Scientist: How does a small helical binder cover an oily patch of protein while satisfying the charges and exposed backbone around it? That is the problem at this site on V-type ATP synthase subunit F from Synergistales.

Target: MSSNPGKLKMAAVGDYESILPFQAVGIDPFFMEQGEEEQLRNLLKQLLQERYAVVFMVDRLYETQQEFIRELNESYPVSILPVPGVQGSTGIGVESIRASVERAVGMDIFSVE

Starting binder: MESPEELVEEFIAILAFLIDATEEELERFIRNARRLYRIAEENDDVDDDDRRRALEYIRSYITLAEMLLRHLRQ

Backbone model:
């Protein structure tokens, strides 16, 4: 009868320090270290089977699986999205990205997004 | 100087806002984010790698907001 939409299932995949805070907003954490590519792909397949609609993946892991992620995003009702992480990214790059967005738009990123 | 931890925390704050947003708030966020995306995309004053990463994060916000909006409209 009711097609209750329910709450969207959201997961975060990455190193402990980067993804633990996602839990506070209702996003299920799945810890994964760099270098375990087969395990990462298997985890993504598991998340699809469990019907996660959104999967946030720390950028350094995302970069190792770009083609596989593209295939999943195109084939399944899921959005696997890159997010900043505290490991694997350079501190210069992270700082510069935030500053670059603010310079590019001339606006406080927090107030717009 | 911004740290990686601060960037992650800011991302989480934006997610918290979007998850609780009304339909109108999501629509406004998407319009503003799409405008920011175009401005950032055309900005030649920033390094190419910095611009690419900024665009990826803005796209993530837009994609999430669009999914949440579609979910609310069901």

Colleague: The structures and outcomes here all come from computation, with no experimental measurement behind them. Each step is compared with the incumbent, the best design so far. Substituted residues are always the binder's, and those they touch are the target's.

Scientist: Take Asn43→Asp and His71→Asn. Asn43, in a loop, has no lasting contact, while His71, on helix 3, hydrogen-bonds to the target's Gly6 backbone and rests against Leu8. What happens?

Colleague: The pair scores above the start and becomes the incumbent. Asn71 keeps both partners, and Asp43 forms a salt bridge with the target's Arg103. That charge pairing may help, though neither substitution is tested alone.

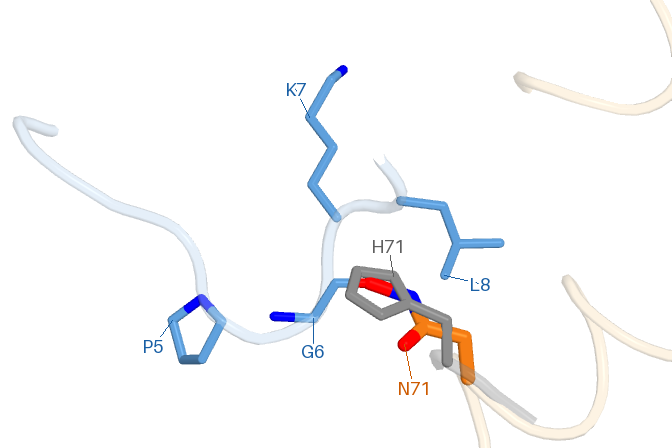
His71→Asn beside the target's Gly6 and Leu8, with the old side chain gray, the new one orange and target residues blue. The close-ups each come from a single predicted structure, whose polar contacts are dashed; the text counts only contacts that most of the models share.

Scientist: What about Asp50→Ser and Arg53→Tyr? Asp50 grazes the target's Ile92, Gly93 and Ser96, and Arg53 makes a salt bridge with its Asp59.

Colleague: They come out behind in the prediction. Ser50 remains marginal, while Tyr53 lies against Asp59 and Ile97. A neutral ring cannot replace the charge pairing, which may be the cost.

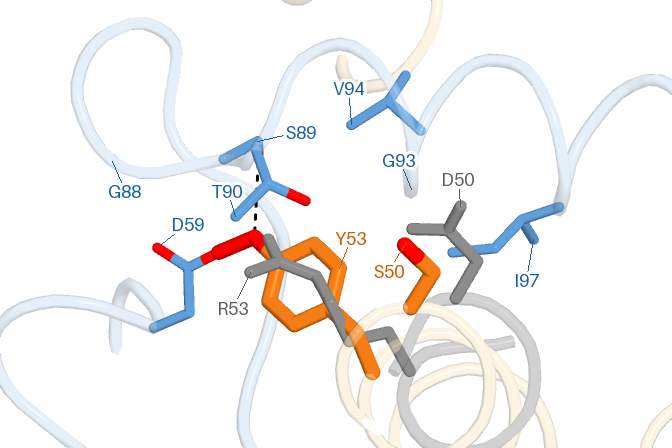
Arg53→Tyr and Asp50→Ser near the target's Asp59, Gly93 and Ile97.

Scientist: Next come Pro4→Met and Asn32→Val. Pro4, early in helix 1, sits against the target's Val86, and Asn32, on helix 2, brushes Ile109.

Colleague: This scores below the incumbent. Met4 adds Ser89 and Val32 meets Val105, so the contacts offer no clear explanation.

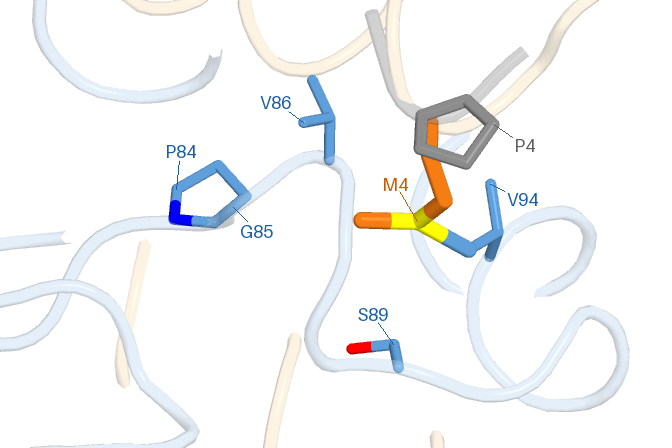
Pro4→Met near the target's Val86 and Ser89.

Scientist: Consider Glu2→Arg, Arg28→Ile, Tyr57→Asn and Asn71→Met. Glu2 pairs with the target's Arg98, Arg28 has no regular partner, and Asn71 bonds to Gly6. Tyr57 hydrogen-bonds to Asp59 while covering Val83, Pro84 and Ile97.

Colleague: The design falls far behind, and the prediction cannot place it reliably. Losing tyrosine's broad ring is one plausible cause, and putting a positive charge near Arg98 is another.

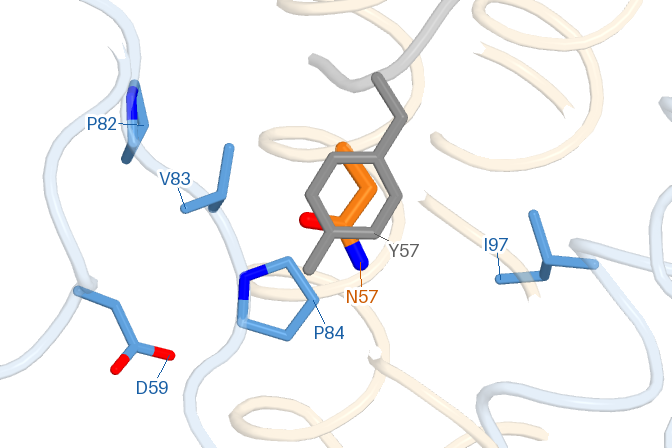
Tyr57→Asn with the target's Asp59, Val83, Pro84 and Ile97.

Scientist: And Leu15→Phe with Ser60→Asp? Leu15 nestles against the target's Phe22 and Phe56. Ser60 touches Leu81 and hydrogen-bonds to the Pro82 backbone.

Colleague: That scores far below, with no dependable binding arrangement. The ring may fit poorly, and charged aspartate cannot donate a hydrogen bond to a backbone carbonyl as serine can.

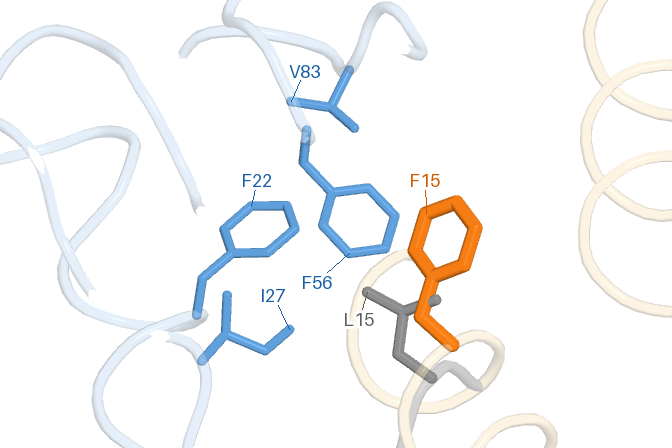
Leu15→Phe beside the target's Phe22 and Phe56.

Scientist: Suppose we combine Glu10→Arg, Asn32→Leu, Arg53→Glu and Tyr57→Ile. Glu10 and Arg53 form salt bridges with the target's Arg98 and Asp59, Asn32 skims Ile109, and Tyr57 spans Asp59 and the neighbouring nonpolar patch.

Colleague: The prediction puts it far behind and leaves its placement uncertain. Both charge reversals could turn attraction into repulsion, and isoleucine lacks tyrosine's hydroxyl.

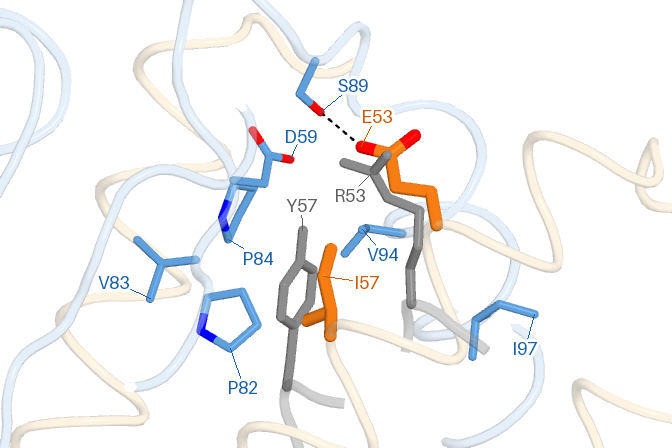
Tyr57→Ile and Arg53→Glu near the target's Asp59, Pro84 and Ile97.

Scientist: How do Ile12→Met and Leu68→Ile fare? Ile12 rests on the target's Pro21 and Phe22, and Leu68 just reaches Leu8 and Met10.

Colleague: They score far below the incumbent. Met12 adds Val25, but Ile68 and the binder's Leu64 both lose Met10. Looser packing there may contribute, though the contacts hardly explain so large a drop.

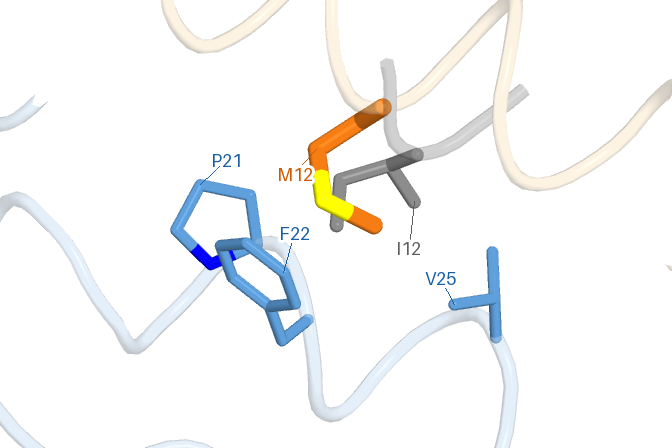
Ile12→Met against the target's Pro21, Phe22 and Val25.

Scientist: Then Leu7→Ile and Leu64→Met? Leu7 touches the target's Pro84, and Leu64 its Met10 and Phe56.

Colleague: These come out behind. Ile7 adds Gly91 and Met64 keeps the same partners, so the contacts leave the reason open. Methionine's flexibility may make it costlier to hold in place.

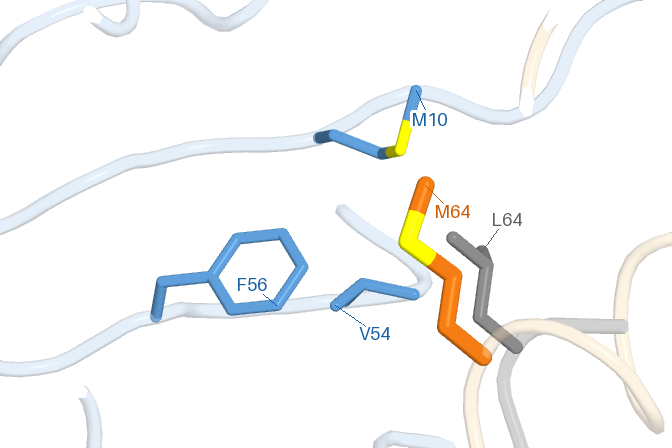
Leu64→Met near the target's Met10, Val54 and Phe56.

Scientist: What of Pro4→Tyr and Phe29→Val? Pro4 leans on the target's Val86, while Phe29 makes no consistent contact.

Colleague: The incumbent stays, as this scores below it. Tyr4 spreads over the target's Pro84 to Val86, Gly88, Ser89 and Val94, and Val29 meets Ile109. The binder's Glu10 also nears the like-charged Glu102, which might offset the broader coverage.

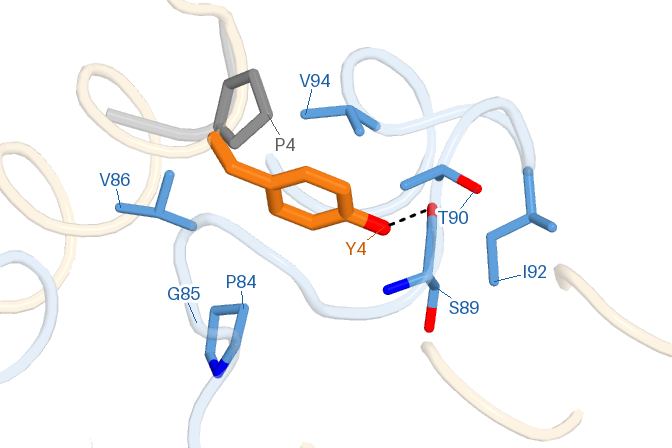
Pro4→Tyr near the target's Pro84, Val86, Ser89 and Val94.

Scientist: Now Glu10→His and Leu64→Phe. Glu10 has its salt bridge to the target's Arg98, and Leu64 lies against Met10 and Phe56.

Colleague: This comes out far ahead in the prediction and is the new incumbent. Phe64 adds Val54 to the old partners, and the binder's Glu56 meets Pro82. His10 only grazes Arg98, and Asn71's hydrogen bond lapses. A rigid ring probably fills the hydrophobic patch better than leucine or methionine, although removing an acid near the target's Glu102 could also help.

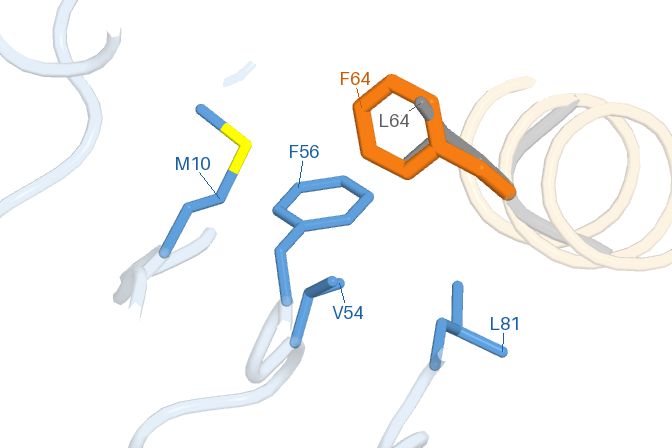
Leu64→Phe among the target's Met10, Val54, Phe56 and Leu81, with the old binder overlaid on the new pose.

Scientist: From there, what about Ile19→Tyr and Asp50→Asn? They start against the target's Met10 and Ile92, respectively.

Colleague: Together they score far below. Tyr19 keeps Met10 and Asn50 makes only glancing contact. The binder's Leu15 loses Phe22, and its Met67 and Asn71 lose Leu8, suggesting that the bulky ring may unsettle neighbouring packing.

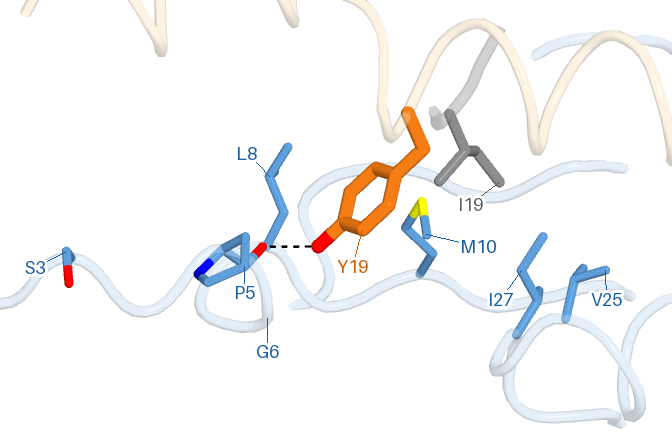
Ile19→Tyr near the target's Leu8, Met10 and Val25.

Scientist: Try Leu7→Pro, His10→Arg, Arg28→Leu and Asn71→Tyr. Leu7 covers the target's Pro84 and Val94, His10 brushes Arg98, Arg28 is unengaged, and Asn71 touches Leu8.

Colleague: It lands far behind, with the binder repositioned. Pro7 meets Gly91, Arg10 skims Glu95, Tyr71 moves to Lys7, and Leu28 stays free. Proline lacks a backbone NH and may distort helix 1, though the other substitutions could share the blame.

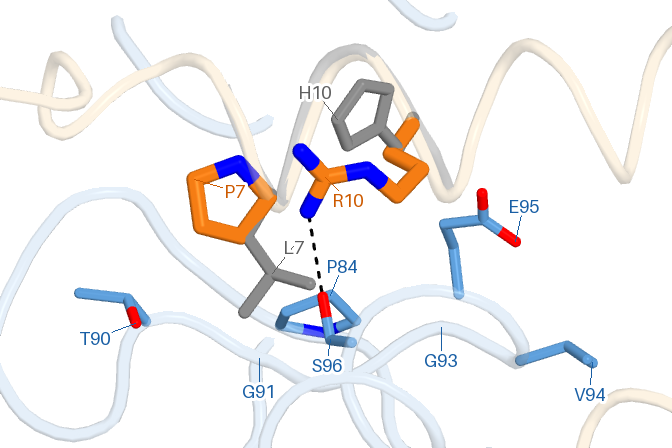
Leu7→Pro and His10→Arg near the target's Pro84, Gly91 and Glu95.

Scientist: And Ala16→Leu, Arg28→Lys, Arg35→Gln and Phe64→Tyr? Ala16 touches the target's Val25, neither arginine has a stable partner, and Phe64 covers Met10, Val54 and Phe56.

Colleague: This scores far below, and the binder sits differently. Leu16 keeps Val25, Lys28 and Gln35 remain unengaged, and Tyr64 trades Met10 for Leu81. A hydroxyl may be unwelcome in that oily patch, or the larger Leu16 may push the helix away.

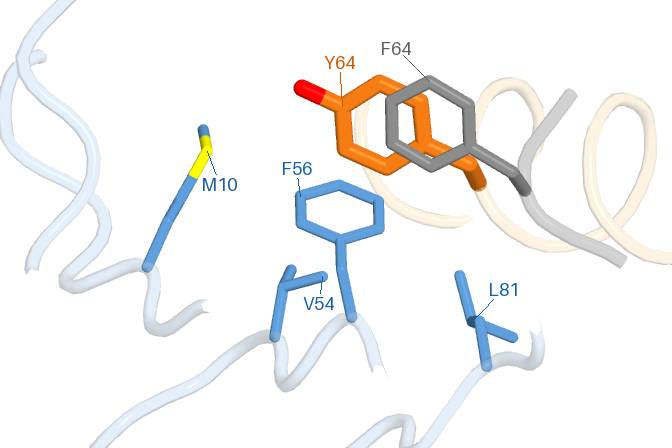
Phe64→Tyr among the target's Met10, Val54, Phe56 and Leu81.

Scientist: Another step combines Pro4→Arg, Ile12→Val, Leu36→Asp and Met67→Ile. Pro4 touches the target's Val86, and Ile12 its Pro21, Phe22 and Val25. Leu36 grazes Ser100 and Arg103, while Met67 meets Leu8, Ala53 and Val54.

Colleague: The combination comes out ahead and takes over as incumbent. Arg4 forms a salt bridge with Asp59, hydrogen-bonds to the Gly85 backbone, and lies along Val86, Gly88 and Val94. Val12 keeps its partners, Asp36 meets Ala104, and Ile67 retains only Val54. Arginine offers a charge that methionine and tyrosine lack at position 4, a plausible advantage, but its share is not isolated.

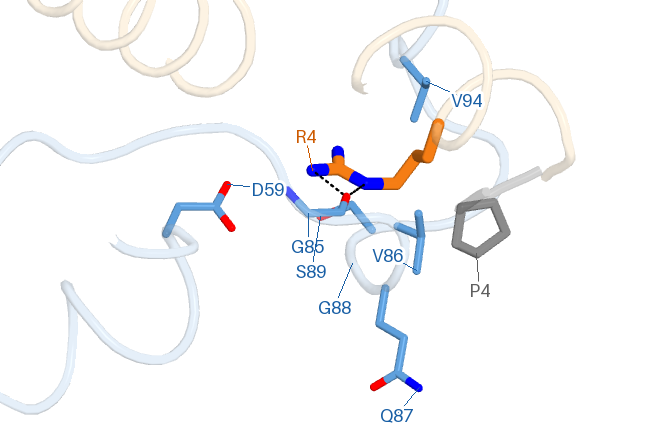
Pro4→Arg with the target's Asp59, Gly85, Val86 and Val94.

Scientist: What follows from Glu5→Leu, Leu15→Ile, Ser60→Asp and Thr63→Phe? In order, the old residues engage the target's Val86, its Phe22 and Phe56, its Pro82 backbone, and its Leu81.

Colleague: The result scores far below. Ile15 keeps both rings, but Leu5 and Phe63 make only light contact, and the binder's Phe11 loses Val83. Asp60 sits against Leu81 without the backbone hydrogen bond. Both designs with Asp60 fare badly, hinting that charge is unsuitable there, though both also replace Leu15.

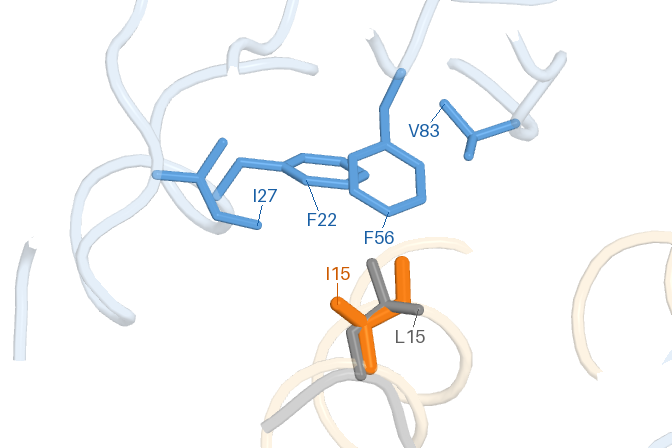
Leu15→Ile beside the target's Phe22 and Phe56.

Scientist: How about Glu2→Met and Ser3→Thr? Glu2 now has no persistent partner, and Ser3 touches the target's Val94.

Colleague: They score about level with the incumbent, which stays. Met2 reaches Val94 and Arg98 while Thr3 lets go, so the effects may cancel or simply be small.

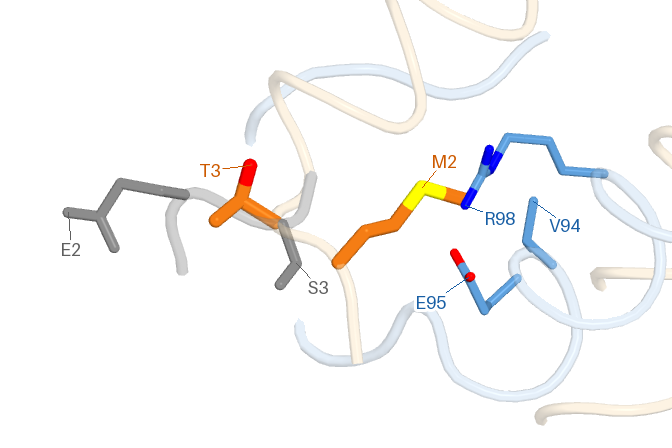
Glu2→Met and Ser3→Thr near the target's Val94 and Arg98, with the old binder superimposed on the new pose.

Scientist: And Ser3→Thr with Phe17→Tyr, where the old residues touch the target's Val94 and Ile109?

Colleague: The prediction is essentially a tie, so neither is kept. Thr3 skims Val94 and Tyr17 retains Ile109, perhaps leaving its hydroxyl in water.

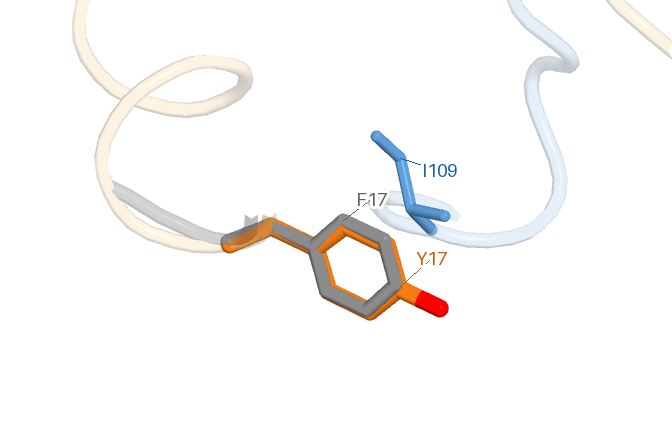
Phe17→Tyr beside the target's Ile109.

Scientist: Consider Glu5→Gln, Phe11→Tyr, Leu15→Phe and Asp36→Met. Glu5 meets the target's Val86 and Asp36 its Ala104. Phe11 covers Phe22, Val83 and Pro84, and Leu15 adjoins Phe22 and Phe56.

Colleague: That comes out far behind. Gln5 disengages and Met36 moves to Ser100. Tyr11 keeps only Pro84, while Phe15 extends to Val83. The enlarged rings may compete for space, and Tyr11's hydroxyl may suit these nonpolar surroundings poorly.

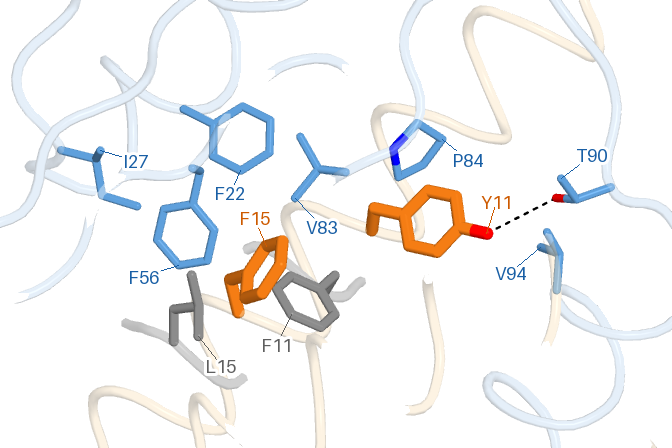
Phe11→Tyr and Leu15→Phe near the target's Phe22, Phe56, Val83 and Pro84.

Scientist: What about Glu2→Met with Phe17→Tyr? Glu2 is free, and Phe17 rests against the target's Ile109.

Colleague: It scores much the same, and the incumbent remains. Met2 meets Val94 and Arg98, and Tyr17 switches to Val105. These positions appear tolerant of the substitutions tried.

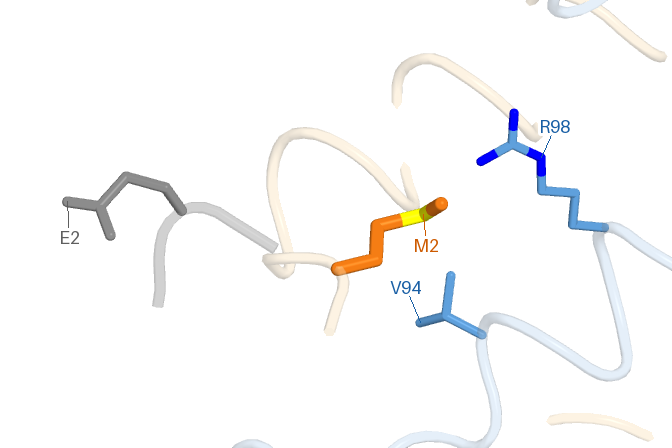
Glu2→Met near the target's Val94 and Arg98, with the old binder aligned to the new pose.

Scientist: Which design is best overall?

Colleague: The one carrying Pro4→Arg, Glu10→His, Ile12→Val, Leu36→Asp, Asn43→Asp, Leu64→Phe, Met67→Ile and His71→Asn. It scores far above the start, with a confidently predicted interface. In this model Asn71's hydrogen bond is back, while Asp43's salt bridge is absent.

Final binder: MESREELVEHFVAILAFLIDATEEELERFIRNARRDYRIAEEDDDVDDDDRRRALEYIRSYITFAEILLRNLRQ

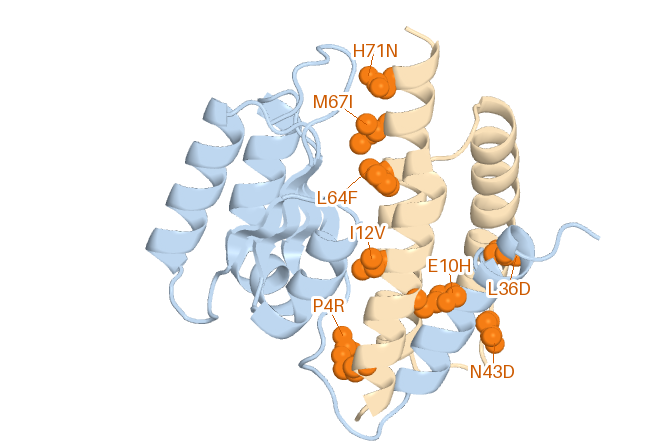
The whole final complex, with the target pale blue, the binder pale orange and side chains differing from the start as orange spheres.

Scientist: So what does this target want from a binder?

Colleague: The predictions favor a closely fitted hydrophobic centre built from helices 1 and 3. The binder's Phe64 covers the target's Met10, Val54 and Phe56. Its Phe11 and Leu15 share the target's Phe22, with Leu7 against Pro84, Val12 against Pro21 and Val25, and Ile19 against Met10.

Around that centre, they favor polar groups with specific partners: the binder's Arg4 and Tyr57 at the target's Asp59, and small hydrogen-bonding side chains, Ser60 and Asn71, at its Pro82 and Gly6 backbone.

They disfavor designs with tyrosine at binder positions 11, 19 or 64, aspartate at 60, proline at 7, or replacements for Leu15 and Tyr57. Every step changes several residues, so these assignments remain inferences. Extra contact alone does not ensure stronger predicted binding; shape and polarity appear to matter more.